# Substitutions in a Minibinder for a DUF465 Protein

The target was a DUF465 domain-containing protein from Nitrospirota.

Target sequence: MQTEQGLADQLRQTSREFKSLEETHHRLDGELNELQRRHVLTPQEEVVKKHLQKEKLAMKDKMAELLRQYREQGTVHAAH

Starting minibinder: SNAEADILLALLEQEDFLDEMLDILQEPADANAGDPEARKILDRAIRIVRKMKKEISKKISSALRAISQ

Backbone model:
Amino acid sequence: MQTEQGLADQLRQTSREFKSLEETHHRLDGELNELQRRHVLTPQEEVVKKHLQKEKLAMKDKMAELLRQYREQGTVHAAH
Amino acid sequence: SNAEADILLALLEQEDFLDEMLDILQEPADANAGDPEARKILDRAIRIVRKMKKEISKKISSALRAISQ
């Protein structure tokens, strides 16, 4: 069983990670929407778009993992 | 809570689907070159997908703020 301080530290870290992911999602959504309004992109714009798409996929993978951890933390709390 | 996590996961899956649809619809229209009727249909579909995506993005932001508090 985790200590009360150790569990509180885990919850604070998870909250910070979700806040960071919200900020990242907002930025990437805006940058990708701007590029996606254009039907023809320069070669450099294509490179930027592909980079942003990869970053968005990585962010979504991180969100899914954090949500799985969030469920586990909620289950541990309910058992107390 | 489990309900909050379920909602956010479903929203992320819906966003993935809309992003994929948008990429398909915005692909260079070589197959539709010179067909203004087909281009009008595709442009309308793109606007609809963008509107749906904007609504989903707002819900994702709201769900993330709720979980992070």

All structures described here, and all gains, losses and neutral effects, were computed rather than measured.

## N2E

The first candidate replaced N2, which grazed target R71 from the binder's first helix, with glutamate. Relative to the starting design, which served as the baseline, the predicted binding outcome was a loss. No reliable pose emerged, so the contacts could not explain why an acid near an arginine failed to help.

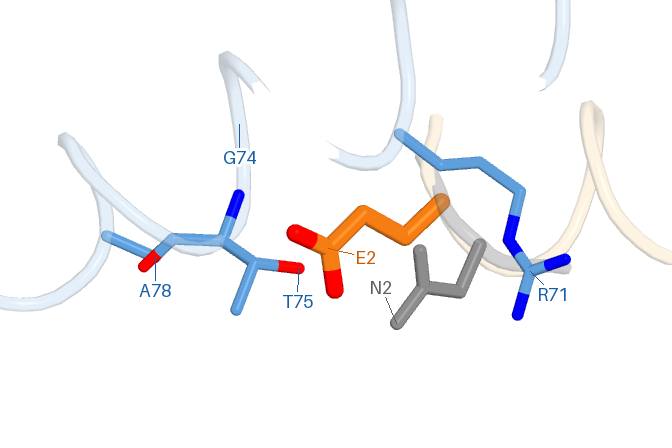
N2E near target R71, G74, T75 and A78, with the old side chain gray, the new one orange and target residues blue. Each close-up shows one of several predicted models, with close polar atoms joined by dashes; the description keeps to bonds found in a majority of the models.

## S68N and Q69K

At the binder's C-terminal end, S68 lay against target F18 and K19 and hydrogen-bonded through its backbone to target S15, which binder Q69 only brushed. Together, S68N and Q69K reduced predicted binding. The candidate could not be placed with confidence. Asparagine may have been too bulky, or lysine unwelcome near target K19, but their effects were not separated.

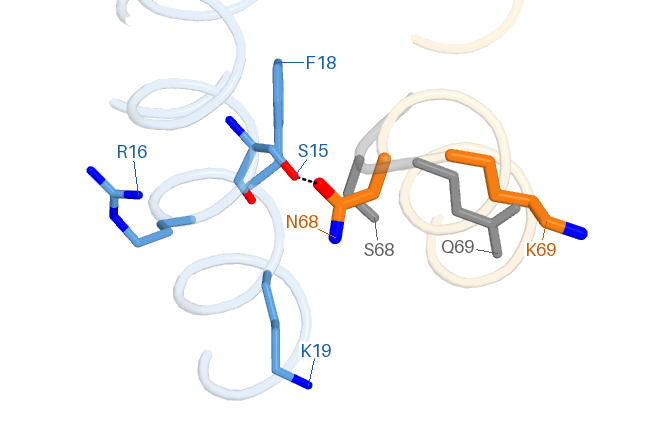
S68N and Q69K beside target S15, R16, F18 and K19.

## L8P and L64M

Binder L8, in helix 1, rested on target L67, while L64, in helix 3, met target F18, E22 and M63. Introducing L8P and L64M brought a steep decline in modelled binding and left the pose uncertain. Proline lacks the amide hydrogen that helical hydrogen bonding requires, making L8P the likelier cause.

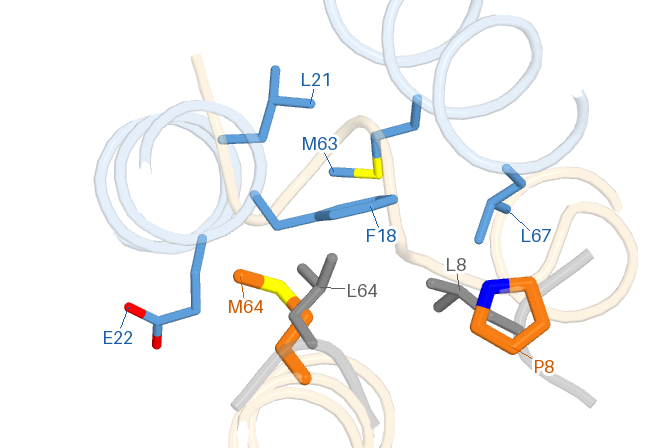
L8P and L64M overlaid on the baseline pose, with target F18, L21, E22, M63 and L67.

## E15F

Binder E15, in helix 1, formed salt bridges with target K56 and K60 and a hydrogen bond with H25, although it also sat near the like-charged target D29. E15F was predicted to weaken binding greatly. No dependable complex resulted. Losing the carboxylate's polar partners probably cost more than relief from repulsion could repay.

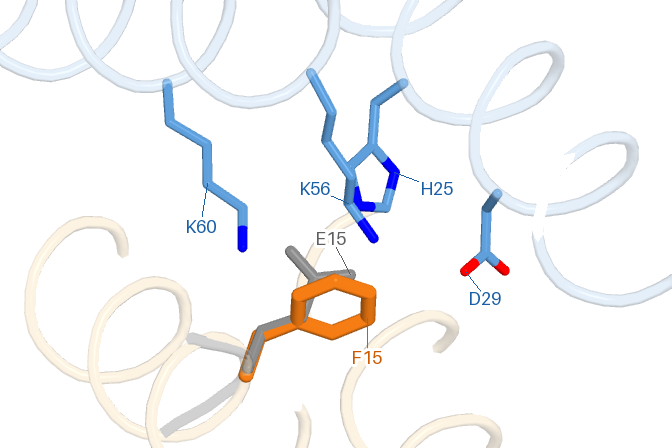
E15F overlaid on the baseline pose, among target H25, D29, K56 and K60.

## D16A and I67N

Binder D16 paired with target K60 from helix 1, and I67 nestled against target F18 and Y70 from helix 3. With D16A and I67N, the binder was predicted to hold the target much less tightly. Its placement was unresolved. Either removing a salt bridge or putting a polar amide against aromatic rings could have been responsible.

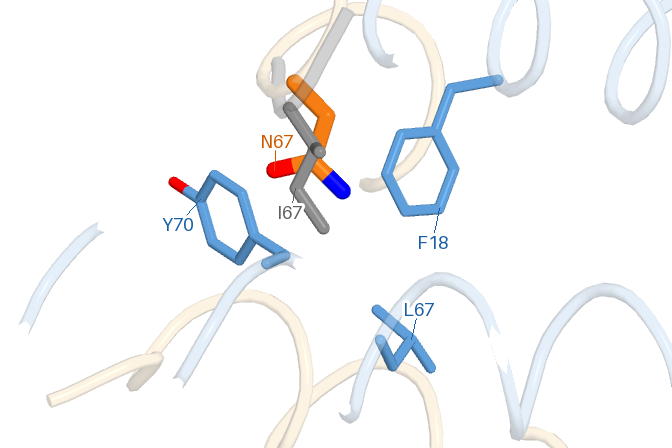
I67N overlaid on the baseline pose, with target F18, L67 and Y70.

## S1K

The binder's N-terminal S1 hydrogen-bonded through its backbone to target Y70. For S1K, the computed binding outcome against the baseline was a loss. There was no trustworthy pose, and a backbone contact offered no obvious explanation for a side-chain preference. The starting design remained the baseline.

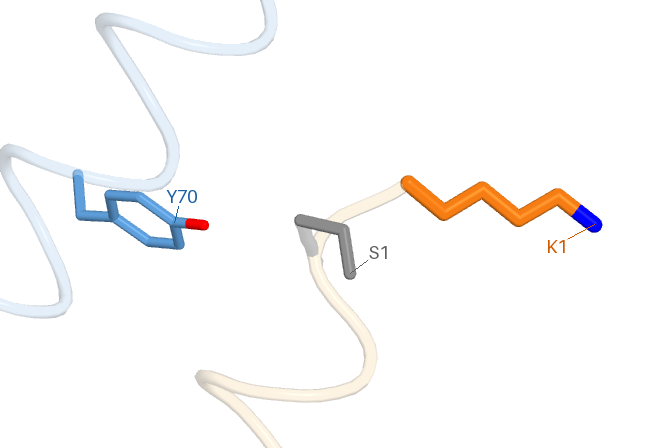
S1K overlaid on the baseline pose, next to target Y70.

## R50F

In helix 3, binder R50 hydrogen-bonded to the backbone of target Q36 and leaned on target R37. In this binder, R50F boosted predicted binding, and the candidate became the baseline.

The ring lay across target N33, Q36 and R37, and binder E15 gained packing against target K56. Phenylalanine probably covered the carbon portions of these polar side chains while removing a positive charge from beside target R37, an exchange apparently worth the lost hydrogen bond.

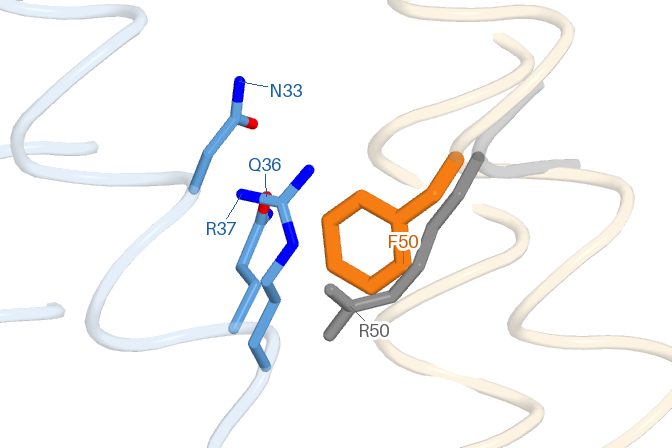
R50F against target N33, Q36 and R37.

## L12K and E15L

In helix 1, binder L12 contacted target K60 and M63, while E15 engaged target H25, K56 and K60. Adding L12K and E15L to the R50F baseline produced a large decline in expected binding. No convincing pose was found. The pair removed an acid and added a base beside the target's lysines, plausibly spoiling the charge match.

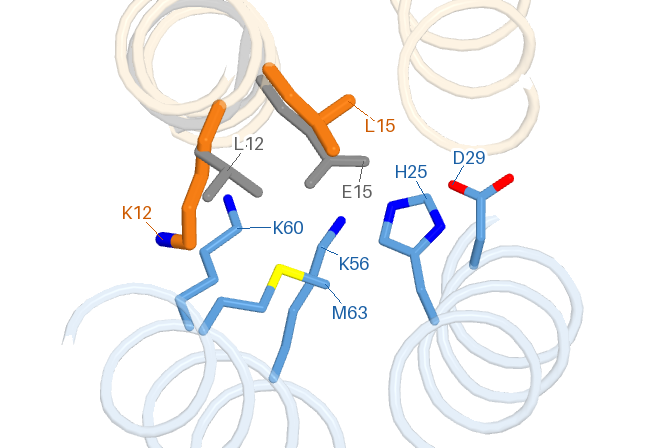
L12K and E15L overlaid on the baseline pose, with target H25, D29, K56, K60 and M63.

## D23Q and S61Y

Binder D23, in helix 1, made a salt bridge with target K49 and a hydrogen bond with target Q53. In helix 3, S61 scarcely reached target E22. D23Q with S61Y weakened modelled binding, and the geometry was uncertain. The lost charge, the bulk of tyrosine, or both may have mattered.

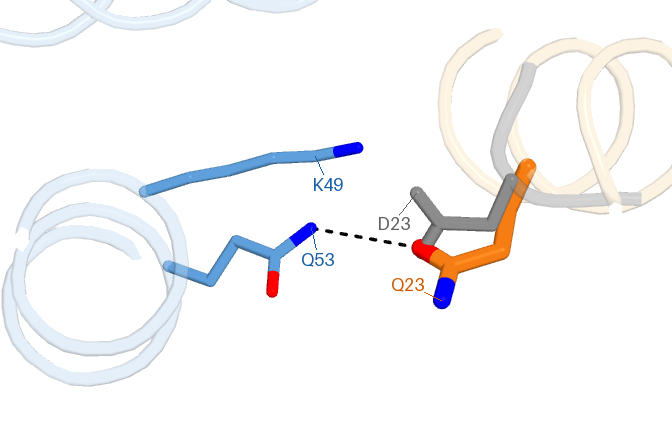
D23Q near target K49 and Q53.

## A5R

The small binder residue A5 sat against target R71 early in helix 1. With A5R, the binder appeared in the prediction to bind far less tightly. No pose could be trusted, but a long cationic side chain would likely have crowded and repelled the target arginine.

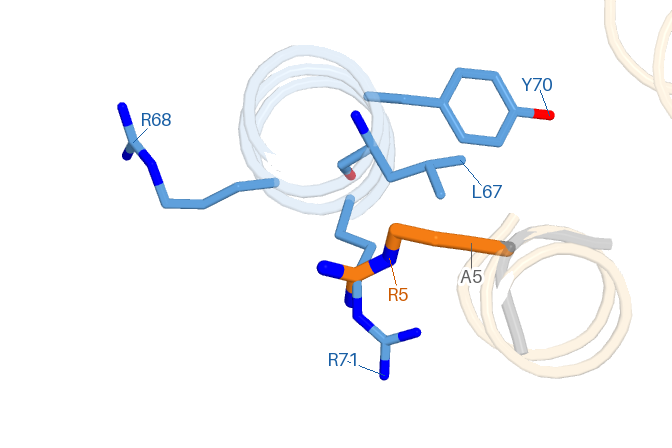
A5R overlaid on the baseline pose, with target L67, R68, Y70 and R71.

## S61T

S61T added a methyl group to binder S61, which had only marginal contact with target E22. The predicted binding outcome was a wash, and serine was retained. Threonine touched E22 just as lightly, suggesting that a small enlargement was tolerated but found nothing new to engage.

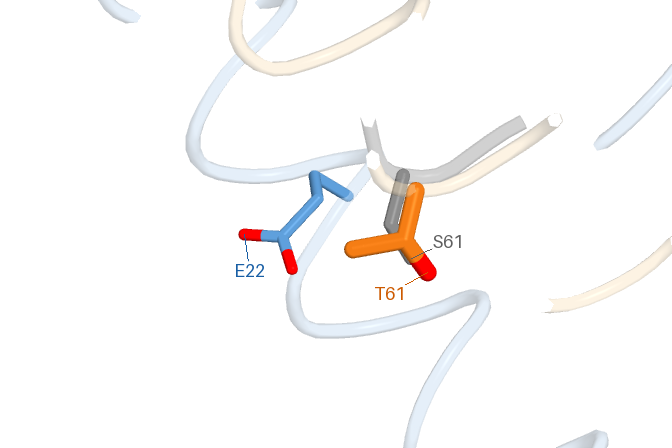
S61T beside target E22.

## L22I and L64M

Binder L22 met target Q36 from helix 1, and L64 lay on target F18, E22 and M63. Together, L22I and L64M did not appreciably alter computed binding, and neither was kept.

Isoleucine preserved the Q36 contact, methionine traded target F18 for H25, and binder K53 gained a salt bridge to target D29. The tolerance of methionine here reinforced the suspicion that proline had caused the earlier loss with L8P and L64M.

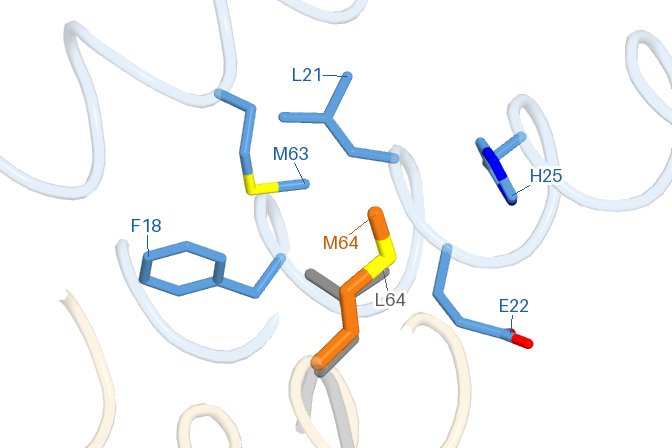
L64M among target F18, L21, E22, H25 and M63.

## I67L

Binder I67 contacted the rings of target F18 and Y70 near the end of helix 3. Introducing I67L gave a large improvement in predicted binding, and it joined R50F in the baseline.

Leucine touched the same rings. Elsewhere, binder L64 gained contact with target L21, and binder E4 lost its hydrogen bond to target Y70. Leucine branches farther from the backbone than isoleucine and generally suits helices better, so it may have seated this hydrophobic patch more comfortably. The contacts alone did not account for the size of the gain.

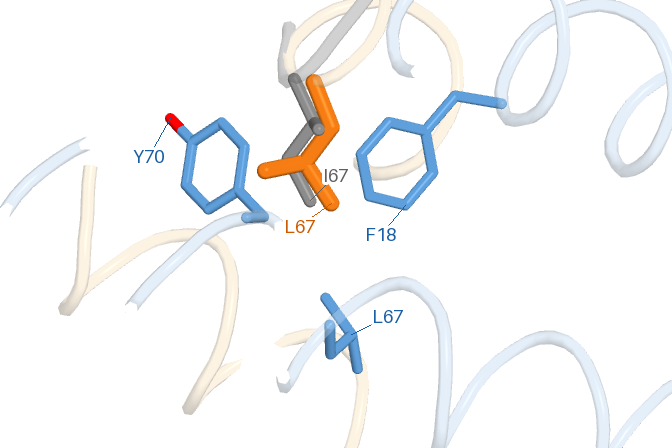
Binder I67L with target F18, L67 and Y70.

## D30G and L64F

Binder D30, in helix 2, had no persistent target contact, whereas L64 now rested on target L21, E22 and M63. D30G with L64F sharply weakened predicted binding.

Glycine stayed out of the interface, and phenylalanine met target E22, H25 and M63. Although some contacts formed along helix 1, binder L8 lost target L67, binder R65 lost its salt bridge to target E22, and binder S68 lost target F18. The rigid ring may have shifted the interface, though glycine could also have destabilized helix 2.

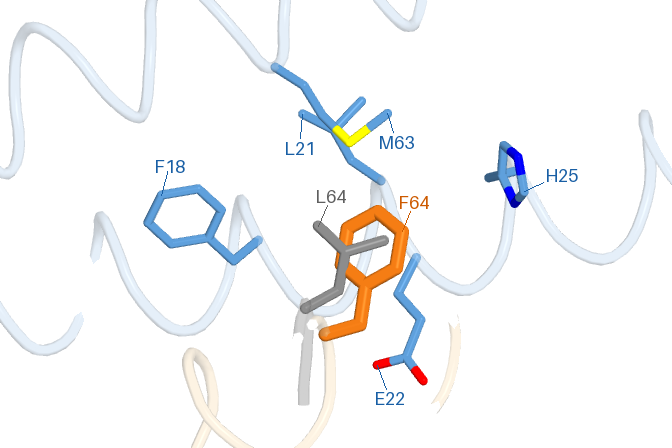
L64F among target F18, L21, E22, H25 and M63.

## E15H

This candidate put histidine in place of binder E15, the partner of target H25, K56 and K60. With E15H, the binder was expected to bind much less tightly, and no well-defined pose emerged. Histidine can hydrogen-bond but supplies no negative charge. Taken with the phenylalanine and leucine candidates, this suggested that the site depended on the carboxylate.

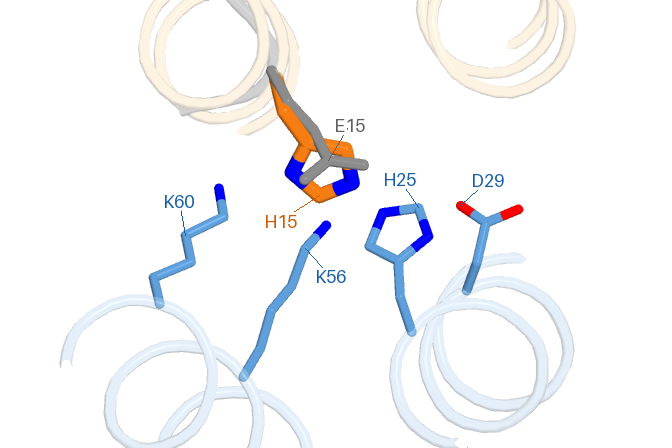
E15H overlaid on the baseline pose, with target H25, D29, K56 and K60.

## L9E and S68A

Binder L9 lay against target L67 from helix 1, while S68 contacted target S15, F18 and K19. For L9E with S68A, the modelled binding outcome was a gain, and both entered the baseline.

E9 formed a salt bridge with target R71. A68 kept the backbone hydrogen bond to target S15 but gave up serine's packing. Binder A5, E15 and L64 gained packing against target R71, H25 and F18, respectively, while L64 left target L21 and binder K53 lost a hydrogen bond to target N33. The new charge pair and alanine's helical preference were both plausible contributors, but neither was tested alone.

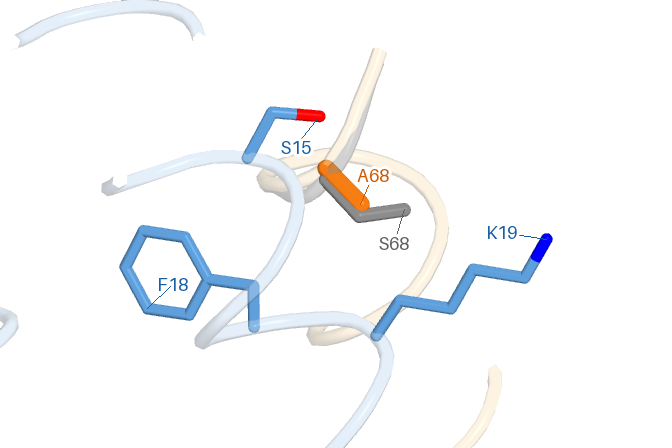
S68A beside target S15, F18 and K19.

## S57H and Q69Y

Binder S57, in helix 3, hydrogen-bonded to target D29, and the terminal Q69 skimmed target S15. In this binder, S57H with Q69Y greatly reduced predicted binding. The complex could not be modelled reliably. Histidine may not have fitted where the small hydroxyl had, although an effect of tyrosine could not be excluded.

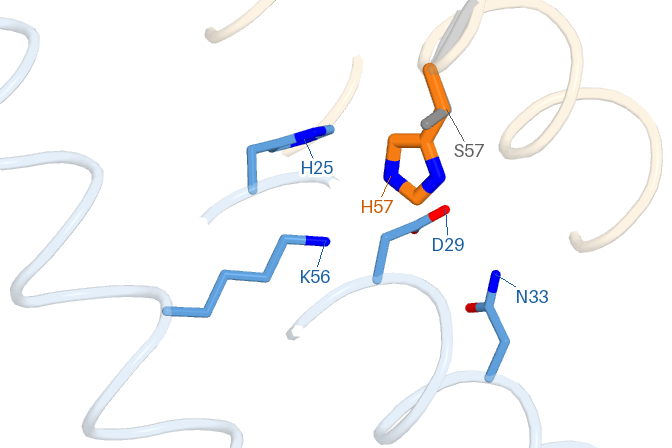
S57H overlaid on the baseline pose, with target H25, D29, N33 and K56.

## I46Q and A63V

Neither I46 nor A63, both in binder helix 3, touched the target consistently. Introducing I46Q and A63V produced essentially no shift in computed binding, so the baseline stood.

Q46 hydrogen-bonded to the backbone of target Q36, but binder Q26 lost its bond to that backbone, perhaps cancelling the benefit. V63 made no lasting contact. Binder E9 gained packing against target L67 and binder K53 a salt bridge to target D29, without evident net advantage.

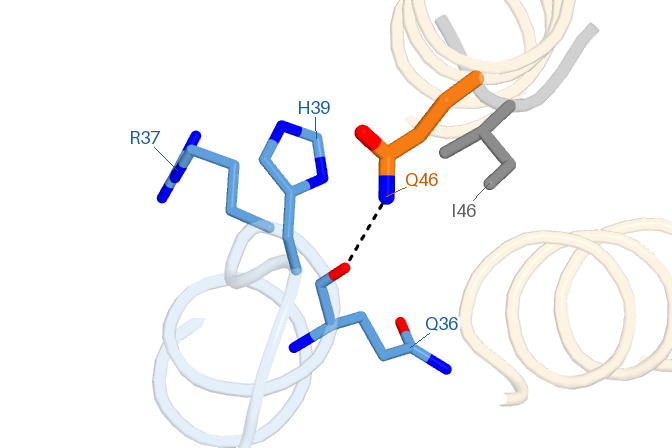
I46Q near target Q36, R37 and H39.

## The resulting design

The best design carried L9E, R50F, I67L and S68A. It was predicted to bind far better than the starting design, with a confidently modelled interface.

Final sequence: SNAEADILEALLEQEDFLDEMLDILQEPADANAGDPEARKILDRAIRIVFKMKKEISKKISSALRALAQ

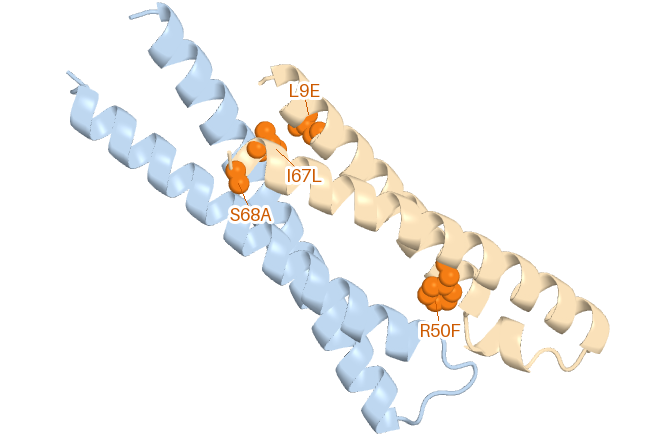
The whole final complex, with the target pale blue, the binder pale orange and side chains that differ from the start as orange spheres.

## What the target favored

Along binder helix 1, the predictions favored acids facing the target's basic residues: D6 and E9 at target R71, and E15, D16 and D19 at target K56 and K60. The evidence was strongest for E15, since every candidate lacking it fared much worse. A small A5 and the nonpolar L8 and L12 completed this face.

Along helix 3, they favored phenylalanine at position 50, across target N33, Q36 and R37, and leucine at 67, against target F18 and Y70. Position 64 accommodated leucine or, apparently, methionine. Small residues were retained at 57, 61 and 68, with binder S57 hydrogen-bonding to target D29 and nearby R65 pairing with target E22.

The predictions argued against replacing binder E15, and against arginine at 5, lysine at 1 and glutamate at 2. Paired substitutions also cast doubt, less conclusively, on proline or glycine within helices, lysine at 12, a polar residue at 67, loss of the acids at 16 and 23, and rings at 57, 61 and 64.